# Minibinder variants against a Cerambycidae helicase domain

The target is a helicase ATP-binding domain-containing protein from Cerambycidae.

Target sequence: MLTLAELERDDKKIVEKFDVRVKDERYSKMLQTRKNLPAWNMKKDILNTINQSQVVVVSGETGCGKSTQVPQFILDEWISNYSKDSRHIEIVCTQPRRISAIGVAERVADERIENVGNTVGYQIRLESKVSSSTRLTFCTTGILLRRLEGEPTLPNVTHIIVDEVHERSEER

Starting binder: MRIRKISEEEINRRLRSVPPGIYFDAADNALRWPDGSEVLLADGSPLKIILLDDSPMAIETVE

All structures and binding effects here are a computer model's informed guesses, and none has been measured.

## 1. R14Q, L31I, L51M and I59L

The binder's helical Arg14 touches target Val57. On its strands, Leu31 meets target Gln54 and Val55, Leu51 meets Val57 and Val162, and Ile59 lies against Met42, Asp45, Ile46 and Thr49. Predicted affinity falls. Binder Gln14 and Met51 shift to target Val165, Ile31 loses Val55, and Leu59 finds no stable partner. Losing the packing at 59 may hurt, though no swap is isolated.

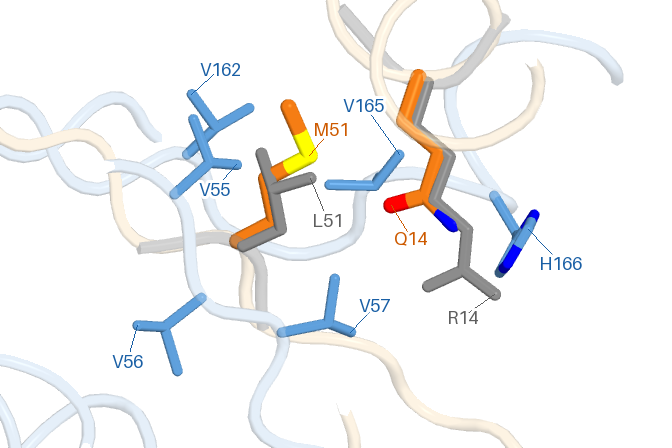
L51M and R14Q near target Val57, Val162 and Val165, with old side chains gray, new ones orange and target residues blue. Throughout, dashed lines are the polar contacts of just the one model drawn; the text counts only contacts that most of the models share.

## 2. I49L

Binder Ile49, in the fourth strand, forms backbone hydrogen bonds with target Gln54 and Val56. Predicted affinity holds steady. Leucine keeps both and adds contact with target Ile160, suggesting that the backbone matters more here than side-chain branching. The starting design remains the running best.

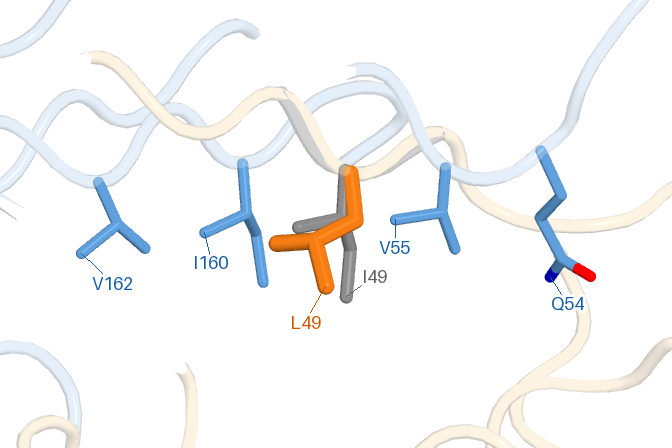
I49L among target Gln54, Val55, Ile160 and Val162.

## 3. N29Q, A42R, L52I and I59S

Binder Asn29 grazes target Gln54, and loop residue Ala42 grazes Pro155. Binder Leu52 rests on target Lys66, Ile161 and Asp163, and Ile59 on the helix bearing Met42. Together the swaps make predicted affinity fall. Binder Arg42 reaches target Leu4 and Asn156, and Ile52 adds Val70, but Ser59 loses its hold and nearby Ser55 gives up its backbone bonds. Serine may be too small and polar to replace Ile59.

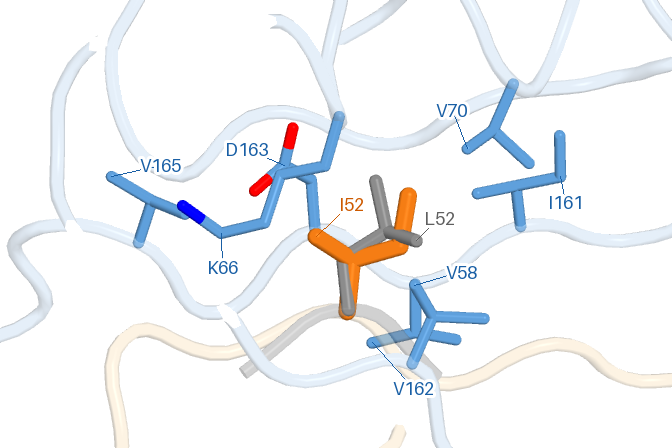
L52I near target Lys66, Val70, Ile161 and Asp163.

## 4. P20T, I50K and E60Q

Binder Pro20, in a loop, touches target Leu148, and Glu60 pairs its backbone with Val57. The binder's Ile50 nestles among the target's Ile50, Ile74, His159 and Ile161. Predicted affinity falls sharply. Binder Thr20 and Gln60 keep the old contacts, whereas Lys50 loses target Ile74 and His159, and the binder's Asp43 loses its salt bridge to target Arg87. A charge in this largely hydrophobic pocket is the likeliest cause.

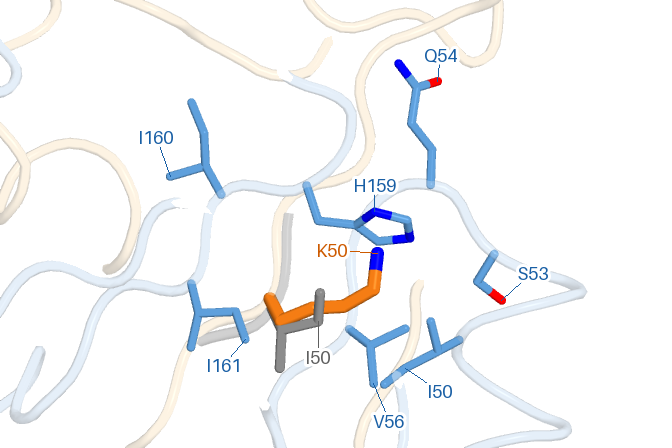
I50K beside target Ile50, Val56, His159 and Ile161.

## 5. P19R, L31H and L41F

In the binder's loops, Pro19 touches target Thr141 and Leu145, and Leu41 touches Thr158; binder Leu31 lies against target Gln54 and Val55. The result is a steep fall in predicted affinity. All three replacements keep those partners, and binder Phe41 adds target Val157, so the contacts do not explain it.

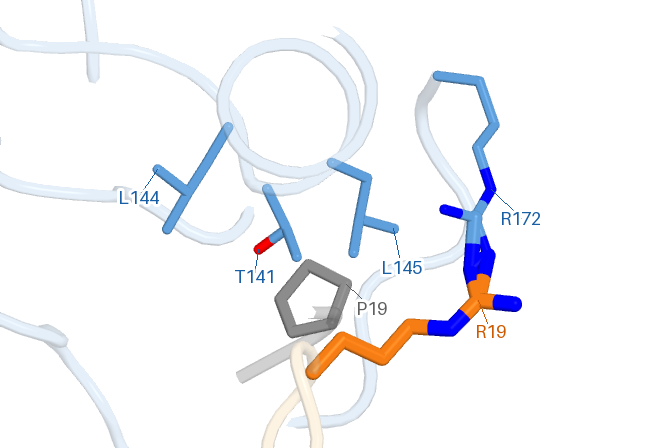
P19R beside target Thr141, Leu144, Leu145 and Arg172.

## 6. R14K, L31Q, P46A and E60I

Binder Arg14 and Glu60 both touch target Val57, while Leu31 and loop residue Pro46 both touch target Gln54. Predicted affinity falls a long way, and the model cannot place the binder reliably. Removing proline might loosen the loop leading into the fourth strand, but the cause remains open.

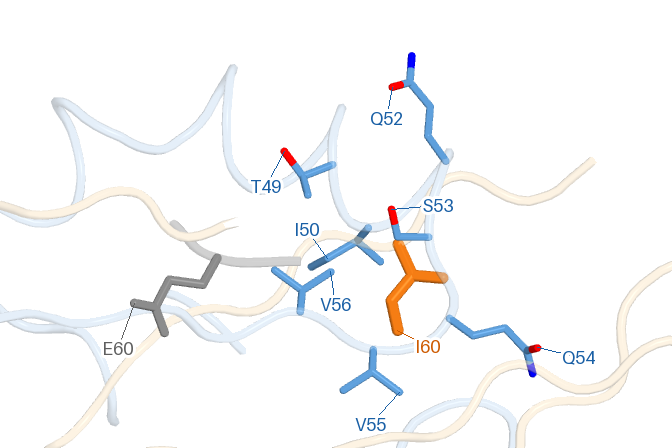
E60I, with the variant overlaid on the earlier pose, near target Thr49, Ser53 and Val55.

## 7. S45V

Binder Ser45 sits in a loop, just brushing target Arg87. The swap leaves predicted affinity about level. Valine makes no lasting contact, so this position probably contributes little. The starting design is still the running best.

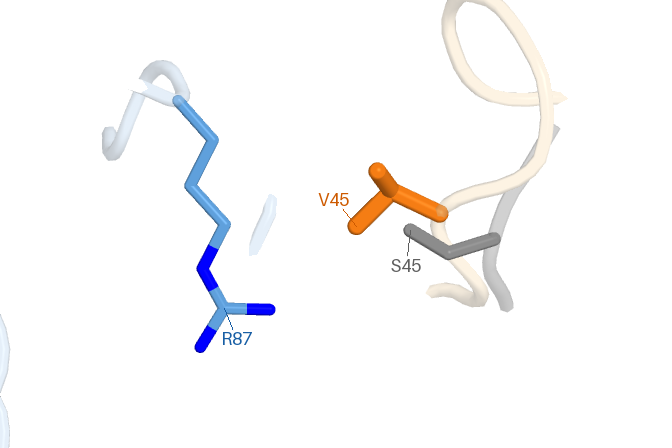
S45V near target Arg87.

## 8. T61V

Binder Thr61, in the last strand, touches target Thr49 and hydrogen-bonds to Ser53 and the backbone of Val55. Predicted affinity rises, and this variant becomes the running best. Valine gives up those bonds and sits lightly against the same residues and target Val56. It has threonine's shape without the hydroxyl, and may be easier to bury beside the target's valines, although the contacts show no obvious gain.

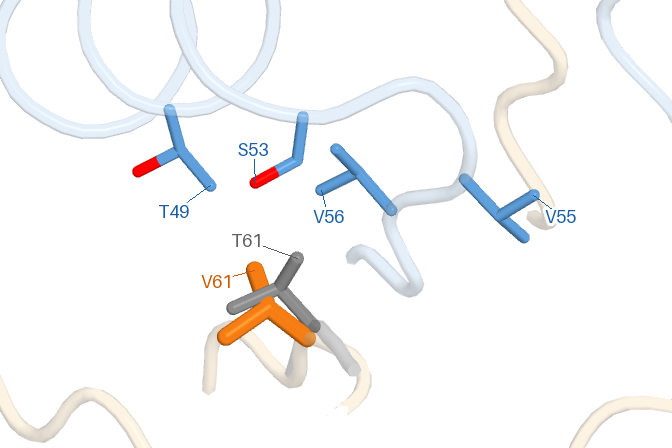
T61V among target Thr49, Ser53, Val55 and Val56.

## 9. F24Y, L31N and L41T

Binder Phe24, in the second strand, rests on target Val55. Binder Leu31 touches target Gln54 and Val55, and Leu41 touches Thr158. Predicted affinity rises, and all three swaps carry forward. Binder Tyr24 and Thr41 keep their partners, while Asn31 hydrogen-bonds to the backbone of target Gln54. Binder Asn29 gains bonds to the Gln52 and Gln54 backbones, and Ala42 to that of Pro155.

This network may explain the gain. Isoleucine, histidine and glutamine at 31 all appear in variants with lower predicted affinity, so any benefit probably depends on asparagine's particular reach rather than polarity alone.

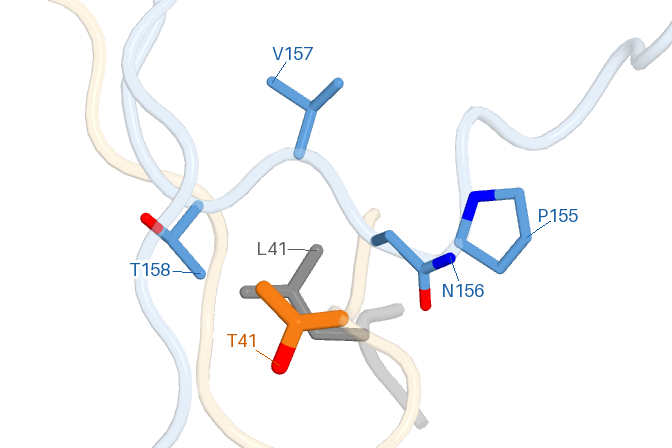
L41T beside target Pro155, Asn156, Val157 and Thr158.

## 10. A58S

Binder Ala58, in the last strand, bonds through its backbone to target Ser59. Predicted affinity barely moves. Serine keeps the backbone pairing and its hydroxyl finds no target partner, so either small residue seems adequate. The running best is unchanged.

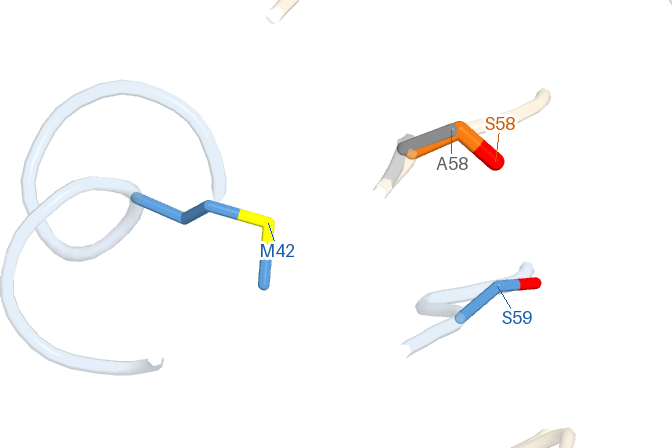
A58S near target Met42 and Ser59.

## 11. Y24L, N29D and D53S

Binder Tyr24 rests on target Val55, and Asn29 bonds to the backbones of Gln52 and Gln54. Binder Asp53, in the fourth strand, pairs with target Val58 and Gly60 and touches Val165. Here predicted affinity falls steeply. Binder Ser53 keeps the pairing, but Leu24 loses its contact and Asp29 loses both bonds. Aspartate cannot donate hydrogen bonds to backbone carbonyls as asparagine can, which may account for part of the fall.

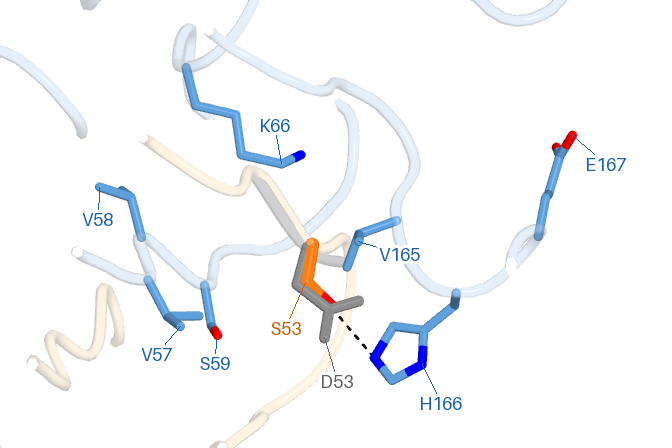
D53S near target Val58, Ser59 and Val165.

## 12. I6M, S55Y, I59V and V61D

Binder Ile6, in the first strand, skims target Val57, and loop residue Ser55 pairs with Gly60 and Glu61. Binder Ile59 touches target Asp45, Ile46 and Thr49, and Val61 touches Val56. Predicted affinity falls. Binder Met6 leans on target Val57 and Tyr55 on Glu61, but the backbone bonds at 55 vanish, and both Val59 and Asp61 lose their grip. The last strand seems displaced, perhaps because it has less hydrophobic surface and an added charge.

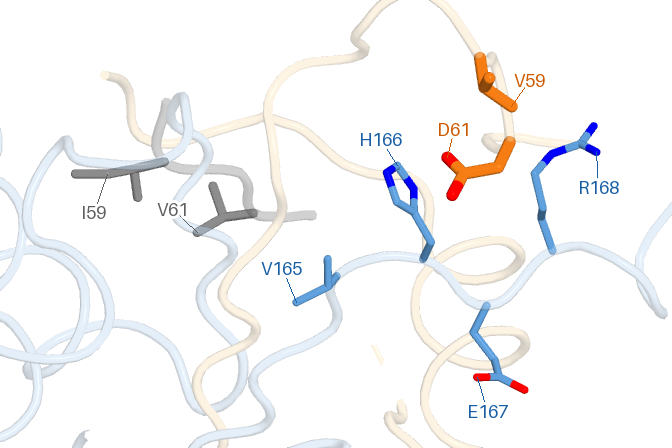
I59V and V61D, with the old binder overlaid on the new pose, near target Val165, His166, Glu167 and Arg168.

## 13. M57Y

Binder Met57, in the loop before the last strand, touches target Pro38, Met42, Gly60 and Cys64. Predicted affinity is essentially unchanged, and the swap is not kept. Tyrosine retains these partners and adds target Glu61, while binder Ser55 loses its backbone bond to that residue. The site appears to have room for a ring without rewarding it.

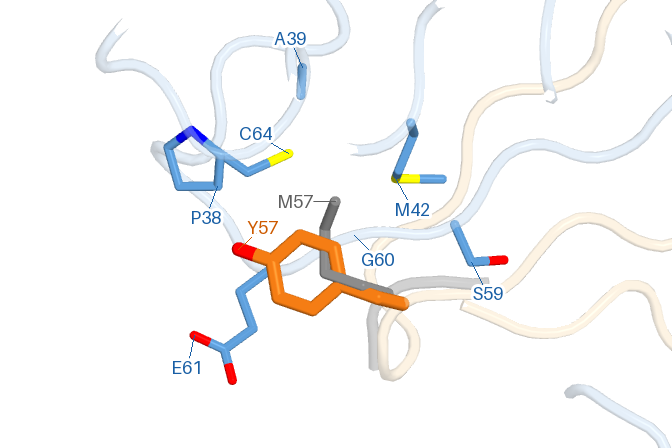
M57Y among target Pro38, Met42, Gly60, Glu61 and Cys64.

## 14. I11V, V18G, D53S and A58S

On the binder's helix, Ile11 touches target Val55 and Val18 touches Val162. Binder Asp53 pairs with target Val58 and Gly60, and Ala58 with Ser59. Predicted affinity rises, making this the running best. Binder Val11, Ser53 and Ser58 keep those contacts. Gly18 makes little contact, but neighbouring Pro19 now reaches target Ile160, and Pro20 reaches Leu144.

Smaller helix side chains may let the proline loop settle closer. No swap can claim the gain: A58S alone is neutral, and D53S also appears in variant 11, whose predicted fall now looks more attributable to Y24L or N29D.

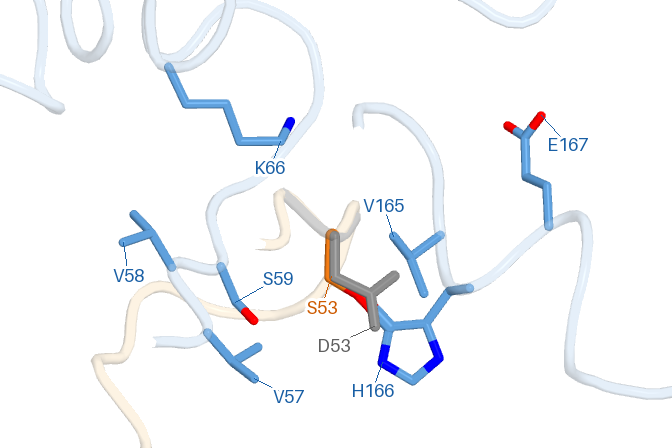
D53S beside target Val58, Ser59, Lys66 and Val165.

## 15. I6V, D43T and S45L

Binder Ile6 grazes target Val57. In a binder loop, Asp43 forms a salt bridge with target Arg87, and Ser45 now hydrogen-bonds to it. Predicted affinity stays much the same, so the running best stands. Binder Val6 loses contact, Thr43 turns to target Leu4, and Leu45 rests on Arg87. Either the polar bonds are worth little or the new packing compensates.

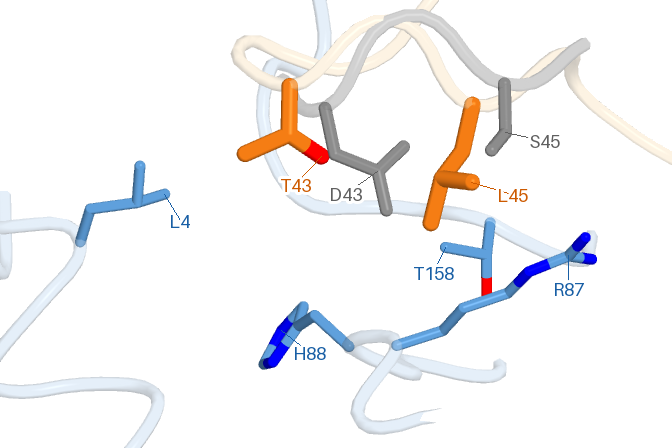
S45L and D43T near target Leu4, Arg87, His88 and Thr158.

## 16. R14H

In the running best, the binder's helical Arg14 touches target Val165. With this single swap, predicted affinity falls. Histidine touches the same residue, so the contacts offer no explanation. Arginine's length and charge may suit the nearby acidic target residues, such as Glu170, though no salt bridge is seen. The glutamine and lysine variants also lose predicted affinity, but carry other swaps.

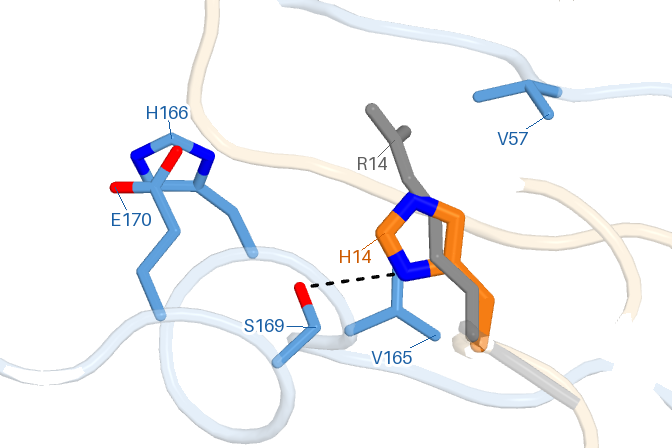
R14H near target Val57, Val165, His166 and Glu170.

## 17. A30T

Binder Ala30, between the two asparagines of the third strand, has only glancing contact with target Gln54. Predicted affinity shows no real change, and the swap is dropped. Threonine is equally peripheral, probably because this side chain lies mostly outside the interface.

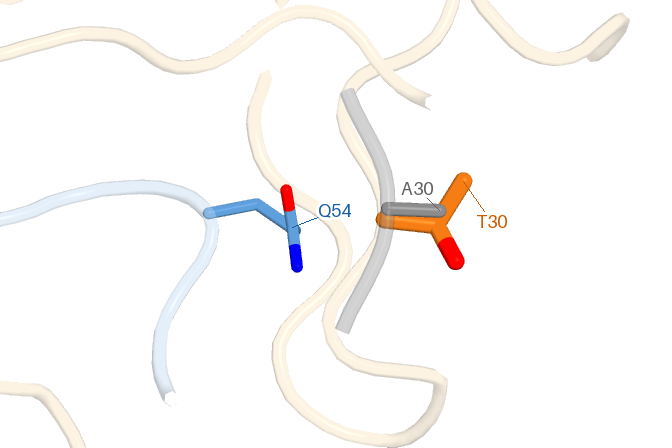
A30T near target Gln54.

## 18. A30F, A42F and E60L

Binder Ala30 brushes target Gln54, while Ala42 and Glu60 make backbone bonds to target Pro155 and Val57, respectively. Predicted affinity is flat, leaving the running best in place. Binder Phe30 stays peripheral, Phe42 spreads over target Leu4, Leu7, His88, Pro155 and Asn156, and Leu60 adds packing against Val57. Lost contacts at binder Met1, Val11 and Pro20 may offset these additions.

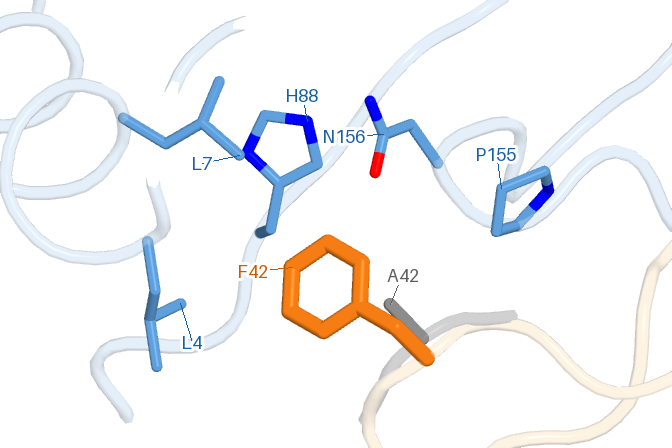
A42F among target Leu4, Leu7, His88, Pro155 and Asn156.

## The final design and what the target wants

Variant 14 is the best overall, with a confidently modelled interface and predicted affinity far above the start. It carries I11V, V18G, F24Y, L31N, L41T, D53S, A58S and T61V.

Final binder: MRIRKISEEEVNRRLRSGPPGIYYDAADNANRWPDGSEVLTADGSPLKIILLSDSPMSIEVVE

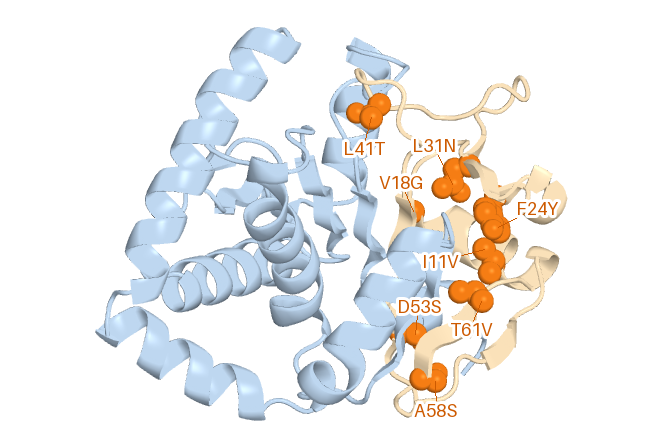
The final complex, with the target pale blue, the binder pale orange and side chains that differ from the start as orange spheres.

The predictions favor a binder built around strand pairing. Binder residues 48 to 55 bond through their backbones to target Gln54 through Glu61 on one side and Thr158 through Val165 on the other, with binder 58 and 60 adding further pairs. Hydrophobic side chains at binder 50 to 52 fill the spaces alongside, and a charge at 50 is best avoided.

In the last strand, the predictions favor Ile59 against the target's Met42 helix, since leucine, serine and valine all lose that contact. Valine at 61 beats threonine, and aspartate looks unsuitable. Elsewhere they favor Arg14, an aromatic ring at 24 against target Val55, and asparagines at 29 and 31 for the target backbone around Gln54. The proline loop at 19 and 20 is worth keeping, perhaps with a small residue before it. Apart from Arg14 and Val61, these preferences rest on combined swaps and are tentative.

Binder positions 30, 45, 49, 57 and 58 tolerate the replacements tried, and extra bulk at 30, 42 or 57 brings no predicted gain. Above all, the predictions argue against adding peripheral contacts at the expense of the strand pairing or the packing at 50 and 59.